User: The target is the Enterococcus PTS fructose transporter subunit IIB.

Target sequence (residues unprefixed): MTKIVAVTACIAGIAHTYMAKANLEKFAKKKGLDIKVETQGAMGIENKLSISDVSEADVVIFAVDTNVSERGRFDGKPILTVGTSEVVKDGEETIDEAIALINK

Starting antibody Fv (heavy chain H:, light chain L:, each numbered sequentially): VH: QVQLQQSGPRLVRPSQTLSLTCAISGDSISREFSFLSWIRQSPSRGLEWLGRTLYHRGFENKYAVSVESRITVNPDTSRNQFTLQLNSVTPEDTALYYCARRVINLEELTDSEYWGQGTLVTVSS VL: QSALTQPASVSGSPGQSITISCTGTSSDIGGSTYVHWYQQHPDKAPKVLLYEDNIRASGVSSRFSGSKSGNTASLTISGLQAEDQADYHCQSILEDDVAVFGGGTKLTVL

Modelled complex:
């Protein structure tokens, strides 16, 4: 089963962080994919991805409007970087783009 | 359908505590991702954000630096209302005070905001 | 505390487009902050028009649009109508999740 890990982050706007997370989870579930989403924002880090979570992931999604904290955790993984607004508008396209990155 | 109704004194003496109440009908203040805010408006300073409490697995407060030593925002879920307390007021705290509620709906991916009617508070001897 | 800088007034004729600017320092308006826009008619509470730079609130006409470039956010109102005559306020949500308002702009529709 394809495994995705994601980070959603915006600085001041709580809405986009959690809306992006919800939309990624929705479309990953729709496609039968495993996803775990860490949020980084005004509420601090939630659902922090472990070393094993990242190691087992086939692809990483950064749905972010700011820098990702502890970005070194993701070194060596395929990473798709998109803005939070883009994910809120089209979560399915974001998931499809991440899947395509696995095959490159 | 969501309505915010403000109440509280219109005159407060210098050095006293200003207390205002905002009662909410049509929805719960403990709905996930509810922001409960206080804003004031004066001719000399315009709109001024004072602070808010946010419900996300509990209430968490943020305040403007200019008032953070004097301000408290208190949710009261049993009465479905929230209060502003501003300590040690001076005539410079004279303003039209508003409460506001913003809700982020994760199922519909919507973001809505409603304001109270405003309460004019005068701080004077 | 420094308010975001808005022009004190702007005017336009029905059918025209106008733009209201909102300028701050890089810490007040930038890639790490978000700008909201509010409309306020006389004796009424403000009503949100745009969230997060350019997202229209529910029920807000597509005549209202927003953008942000550098340290300046802009509200554009196209096809001006008489009911657009109001005060307009920008608000920035800063990196530490506190907010600051601009000084406000009075729009007159002639």
């Amino acid at each position: 089963m394809t495994k995705i890990v994601a980070v959603t982050a915006c600085i001041a706007g709580i809405a986009h962080t959690y809306m992006a997370k919800a939309n990624l989870e929705k479309f990953a579930k729709k496609k039968g994919l495993d996803i775990k989403v860490e949020t980084q924002g005004a509420m601090g880090i939630e659902n922090k991805l472990s070393i094993s979570d990242v190691s087992e992931a086939d692809v990483v999604i950064f749905a972010v409007d700011t820098n990702v904290s502890e970005r070194g955790r993701f070194d060596g993984k395929p990473i798709l970087t998109v803005g939070t607004s883009e994910v809120v508008k089209d979560g399915e396209e974001t998931i499809d783009e991440a899947i395509a990155l696995i095959n490159k | 359908q969501v309505q915010l109704q403000q109440s509280g004194p219109r005159l407060v003496r210098p050095s006293q505590t200003l207390s205002l109440t905002c009662a909410i009908s049509g929805d719960s203040i403990s709905r996930e991702f509810s922001f409960l805010s206080w804003i004031r408006q004066s001719p000399s300073r315009g709109l001024e954000w004072l602070g808010r409490t946010l419900y996300h697995r509990g209430f968490e407060n943020k305040y403007a630096v200019s008032v953070e030593s004097r301000i408290t925002v208190n949710p009261d879920t049993s009465r479905n209302q929230f209060t502003l307390q501003l300590n040690s007021v001076t005539p410079e705290d004279t303003a039209l005070y508003y409460c506001a509620r913003r809700v982020i709906n994760l199922e519909e991916l919507t973001d809505s905001e409603y304001w109270g009617q405003g309460t004019l508070v005068t701080v004077s001897s | 505390q420094s308010a975001l800088t808005q022009p004190a007034s702007v005017s336009g004729s029905p059918g025209q487009s106008i733009t209201i600017s909102c300028t701050g320092t890089s810490s007040d308006i930038g890639g790490s902050t978000y700008v909201h826009w509010y409309q306020q008619h006389p004796d009424k509470a403000p009503k949100v028009l745009l969230y997060e730079d350019n997202i229209r609130a529910s029920g807000v006409s597509s005549r209202f649009s927003g953008s942000k470039s550098g340290n300046t956010a802009s509200l554009t109102i196209s096809g001006l109508q008489a009911e657009d005559q109001a005060d307009y306020h920008c608000q920035s949500i800063l990196e530490d999740d506190v907010a600051v308002f601009g000084g406000g702009t009075k729009l007159t529709v002639l």

Expert: All structures and binding outcomes here are predictions, untested by experiment.

User: What do L:S32G and L:D97S do?

Expert: Predicted affinity is about the same, so the parent sequence stays. Glycine only grazes I11, which L:S32 rests against, and L:D97S removes a faint contact with I14. Neither original contact seems to contribute much.

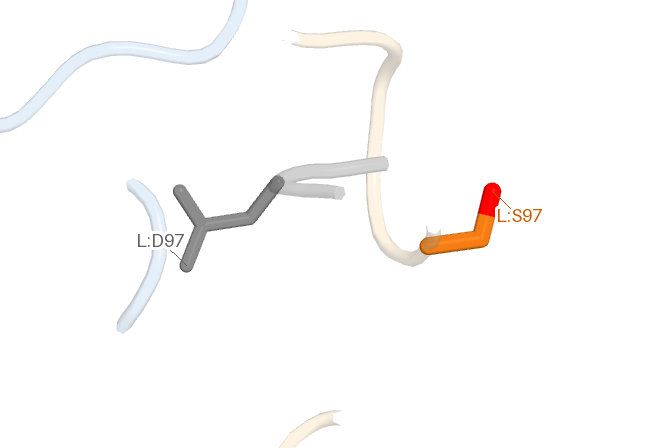
L:D97S, old binder overlaid on the new pose, with old side chains gray, new ones orange and target residues blue when near enough to draw (none here). Here and below, any dashes link polar atoms that lie close in one sampled model; the text follows the consensus of the predictions, so the two can differ.

User: What about H:R52W, H:L54V, L:S32D and L:Y34F?

Expert: The modelled interaction gets weaker. This candidate cannot be placed reliably, so the cause is uncertain, although phenylalanine lacks the hydroxyl that lets L:Y34 hydrogen-bond to D65.

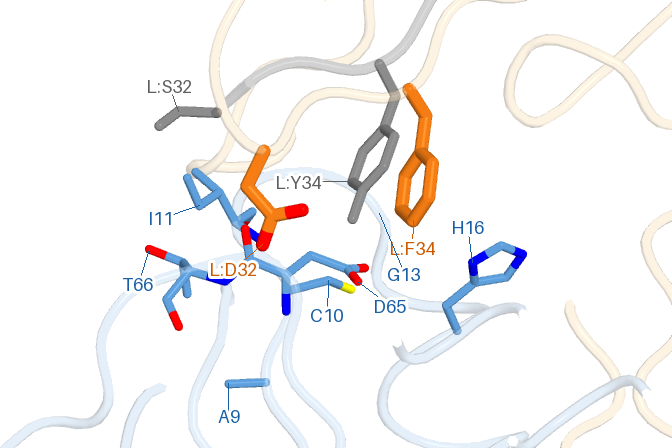
L:Y34F and L:S32D on the earlier pose, near C10, I11 and D65.

User: And H:L106Y with L:E95L?

Expert: Computed binding goes down. Tyrosine keeps leucine's contacts with Y18 and M19 and adds A22, while L:L95 still meets I11. The contacts do not explain the decline.

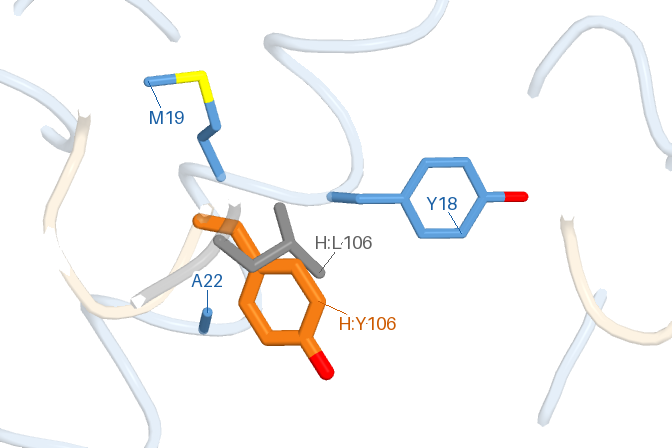
H:L106Y beside Y18, M19 and A22.

User: How do H:D111Q and L:G31E fare?

Expert: They are predicted to strengthen binding, and both enter the parent sequence. Previously without steady contacts, these positions now brush A15 and I11, respectively. Elsewhere, H:H56 settles against E46 and H:L109 against V88, so the benefit may be indirect.

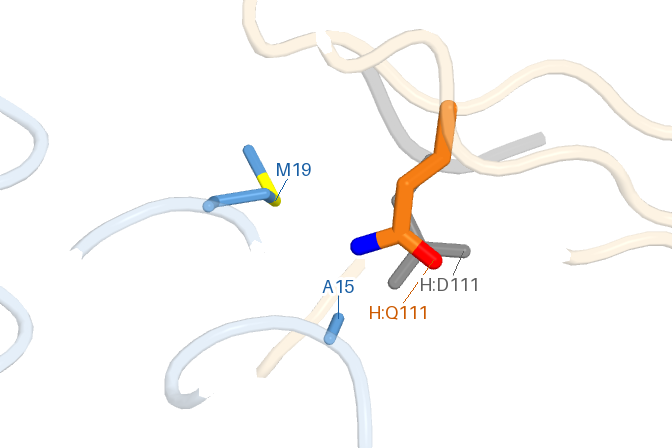
H:D111Q near A15 and M19.

User: What happens with H:I104V and H:T110F?

Expert: Predicted affinity is lower. Valine still meets A15 and M19, and phenylalanine, like threonine, only skims M19. Despite gains elsewhere, H:F33 loses I14 and H:L109 loses V88, which may account for the drop.

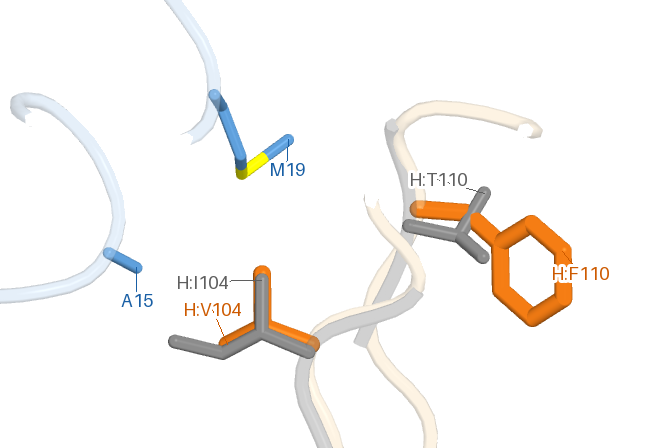
H:I104V and H:T110F with A15 and M19.

User: And H:F33L plus H:R57S?

Expert: Computed binding holds about level, and neither is kept. Leucine retains Y18 but loses I14, while serine gives up arginine's glancing contacts with E46 and N47. A new hydrogen bond from H:H56 to Y18 may compensate.

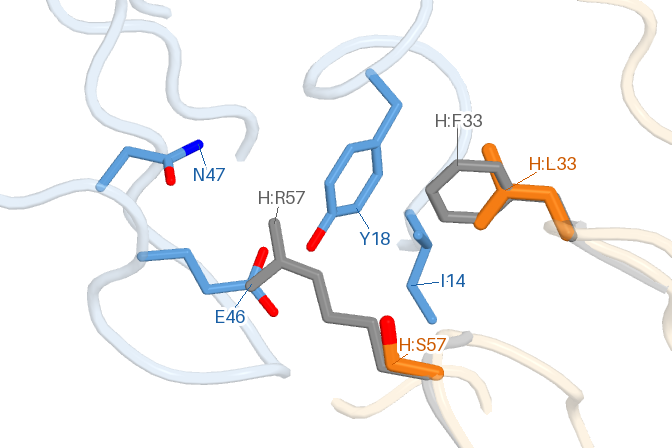
H:F33L and H:R57S with I14, Y18, E46 and N47.

User: What about H:H56F, H:E60L, L:S32Y and L:E95A?

Expert: The modelled interaction gets stronger, making this candidate the parent sequence. H:F56 trades histidine's hydrogen bond to E46 for contact with I14, keeping Y18 and M43, a largely nonpolar patch that plausibly suits phenylalanine. H:L60 grazes I14 instead of M43. L:Y32 and L:A95 both retain I11, and the larger tyrosine also reaches D65. The pose shifts too, bringing H:L109 onto A22 and K26, so no single substitution earns the credit.

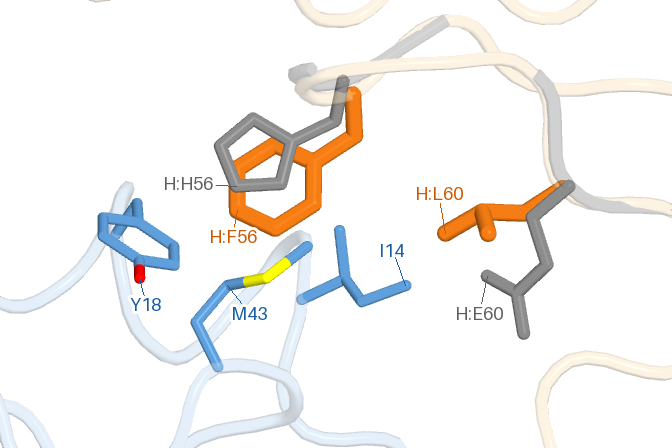
H:H56F and H:E60L near I14, Y18 and M43, old binder overlaid on the new pose.

User: What do H:F56H and L:Y32R do?

Expert: They are expected to reduce affinity. Histidine loses I14, and arginine keeps I11 but fails to engage D65 despite its opposite charge. L:D53 also loses its packing against K89.

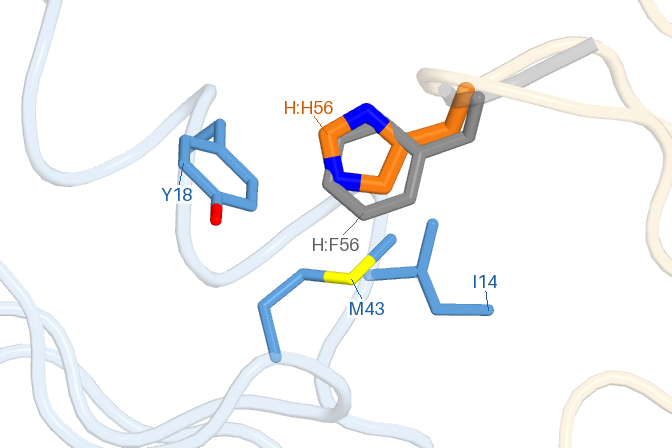
H:F56H beside I14, Y18 and M43.

User: And H:F56H with L:Y32E instead?

Expert: Computed binding again goes down. Histidine hydrogen-bonds to Y18 but loses I14, while glutamate only skims I11 and D65, whose negative charge may repel it. Both candidates change both positions, so their effects cannot be separated.

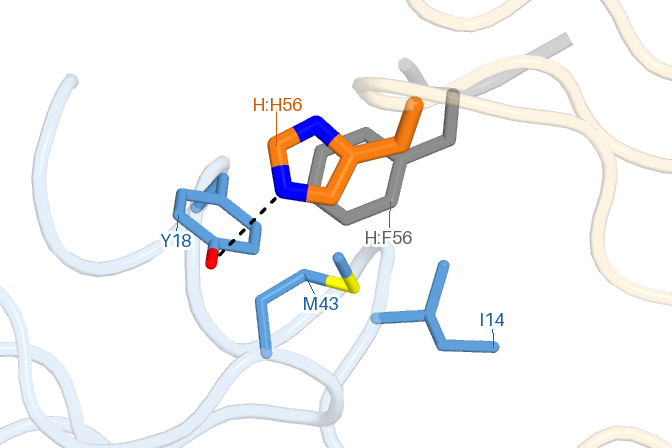
H:F56H with I14, Y18 and M43.

User: How about L:E52K and L:D97M?

Expert: Predicted affinity is far lower, and no dependable pose emerges. In the parent sequence, L:E52 hydrogen-bonds to H16 and lies against V88, whereas L:D97 merely brushes A12. That makes the charge reversal beside H16 the likelier cause.

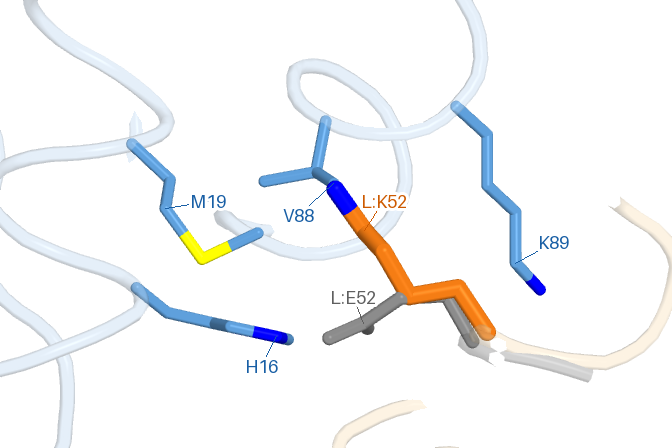
L:E52K on the earlier pose, near H16, M19, V88 and K89.

User: What follows from H:F35V, H:L109F, L:D53K and L:I55V?

Expert: The modelled interaction gets much weaker. L:D53K removes a salt bridge to K89 and introduces a like charge, probably a costly exchange. In a shifted pose, H:F109 keeps N23 but swaps A22 and K26 for M19 and V88. The valines lose light contacts with A15 and V88.

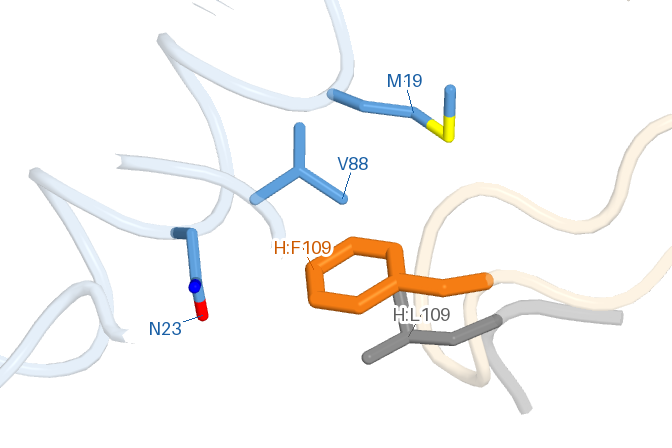
H:L109F near M19, N23 and V88, old binder overlaid on the new pose.

User: And H:Y55R, H:L60T, L:Y32E and L:A95E?

Expert: This set is predicted to weaken binding. L:E32 only grazes I11 and D65, where tyrosine sits snugly, a plausible source of the loss. L:E95 retains I11, H:T60 loses a faint touch on I14, and neither residue at H:55 steadily contacts the target.

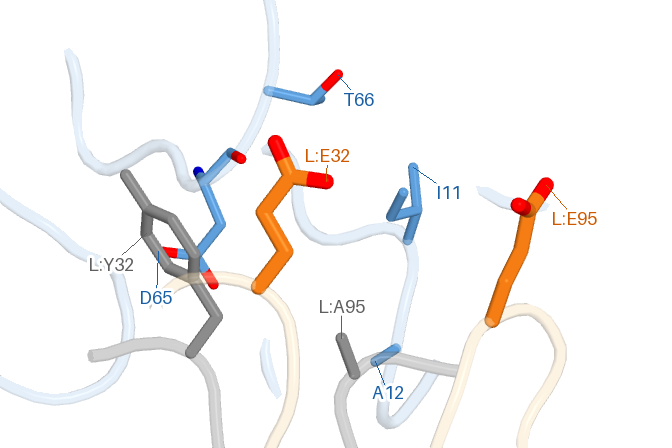
L:Y32E and L:A95E near I11, A12, D65 and T66.

User: What about H:L54K, H:F56Y, H:L106T and L:N54A?

Expert: Computed binding goes down sharply, with no trustworthy pose. In the parent sequence, H:L54 and H:F56 cover I14, H:L106 lies across Y18, M19 and A22, and L:N54 skims K89. Adding charge and polarity to those hydrophobic contacts may be responsible.

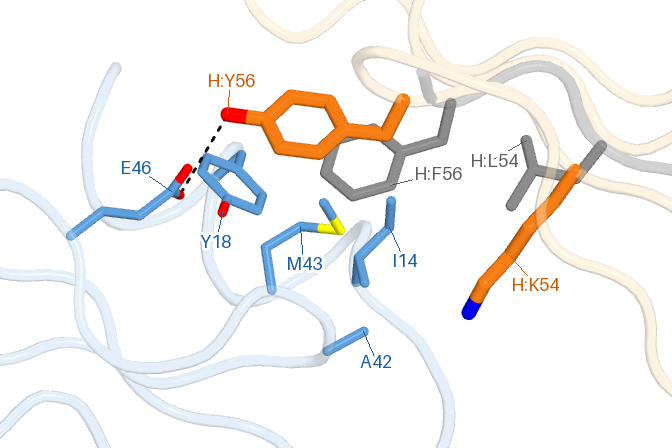
H:F56Y and H:L54K near I14, Y18 and M43.

User: How do H:F56W and H:L106H compare?

Expert: Predicted affinity is essentially unchanged, so the parent sequence stands. Tryptophan loses I14 and histidine loses A22, though both keep Y18 and their neighboring methionine. The pose shifts, and new contacts, including H:I104 with A15 and L:Y34 with A12, may offset the losses.

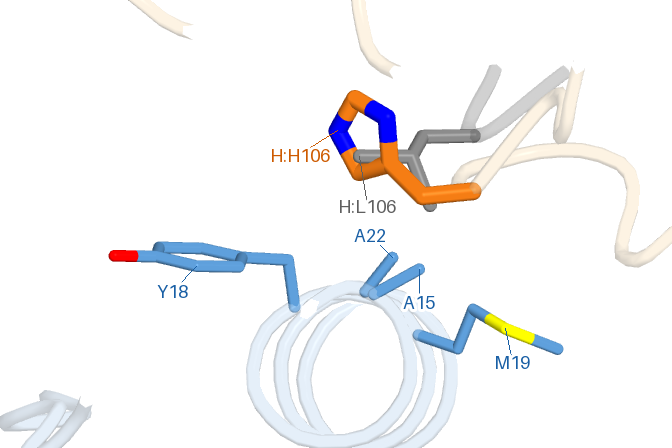
H:L106H among A15, Y18, M19 and A22.

User: And H:F56L, L:Y34F, L:E52T and L:I55L?

Expert: They are expected to reduce affinity greatly. H:L56 keeps Y18 but loses I14 and M43, and L:T52 loses V88 and the hydrogen bond to H16. L:F34 still meets H16, while L:I55L gives up only a faint V88 contact. The losses at H:56 and L:52 look most consequential.

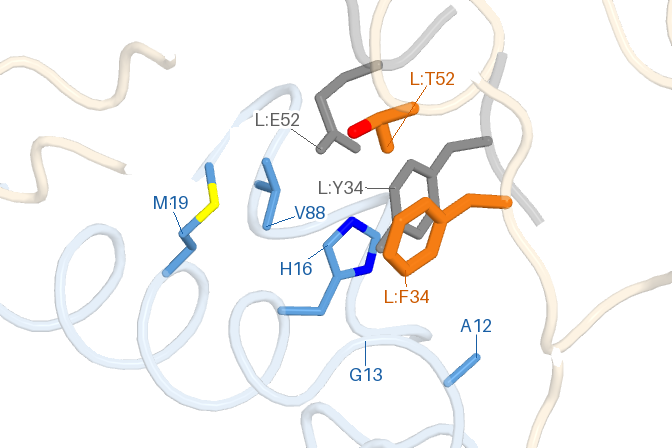
L:Y34F and L:E52T near H16, M19 and V88.

User: What do H:F56S, H:R57N, H:L109H and L:Y34S do?

Expert: The modelled interaction gets far weaker, and its geometry is uncertain. The serines remove rings that cover the I14 patch and H16, asparagine cannot reproduce arginine's salt bridge to E46, and histidine replaces the leucine against A22, N23 and K26. Any of these could contribute.

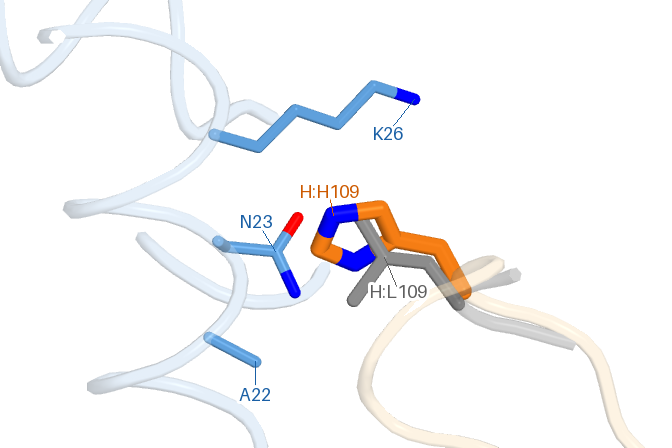
H:L109H on the earlier pose, beside A22, N23 and K26.

User: What about H:Y55R with H:N105D?

Expert: Predicted affinity is higher, and both join the parent sequence. Neither position steadily touches the target before or after, so direct contacts offer no explanation. Elsewhere, L:K68 no longer sits close to K89, which may ease repulsion between the lysines.

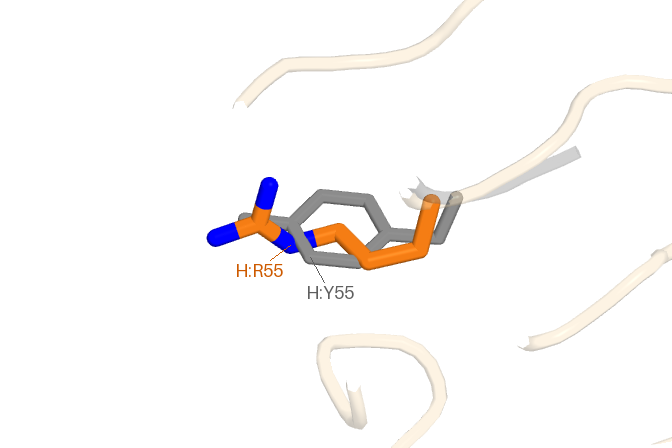
H:Y55R, with no target residue near enough to draw.

User: Which candidate is best overall?

Expert: That last one, with predicted affinity far higher than at the start and a confidently modelled interface. It carries H:Y55R, H:H56F, H:E60L, H:N105D, H:D111Q, L:G31E, L:S32Y and L:E95A.

Its sequence: VH: QVQLQQSGPRLVRPSQTLSLTCAISGDSISREFSFLSWIRQSPSRGLEWLGRTLRFRGFLNKYAVSVESRITVNPDTSRNQFTLQLNSVTPEDTALYYCARRVIDLEELTQSEYWGQGTLVTVSS VL: QSALTQPASVSGSPGQSITISCTGTSSDIGEYTYVHWYQQHPDKAPKVLLYEDNIRASGVSSRFSGSKSGNTASLTISGLQAEDQADYHCQSILADDVAVFGGGTKLTVL

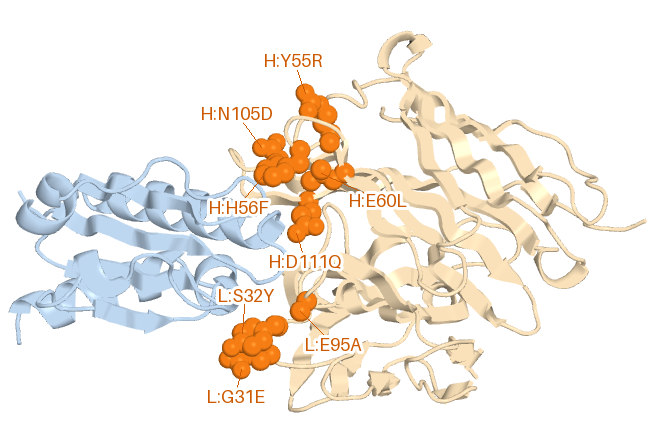
The final complex, target pale blue and binder pale orange, with side chains that differ from the start as orange spheres.

User: What does this target want from a binder?

Expert: The predictions favor a hydrophobic center flanked by matched polar partners, though with substitutions always grouped, each preference is an inference.

H:F33, H:L54 and H:F56 cover the patch formed by I14, Y18 and M43. A large hydrophobic ring appears to suit H:56, with tryptophan tolerated, while H:33 can accept leucine. Aliphatic H:I104, H:L106 and H:L109 follow the target helix from Y18 to K26, although histidine at H:106 is tolerated alongside H:W56. On the light chain, the models favor tyrosine at L:32 against I11 and D65, with L:A95 also against I11 and L:Y34 against H16 and S85.

Around that center, they favor acidic L:E52 and L:D53 facing H16 and K89, and basic H:R57 facing E46. They argue against lysine at those acidic positions, charged replacements for L:Y32, and stripping several hydrophobic contacts at once.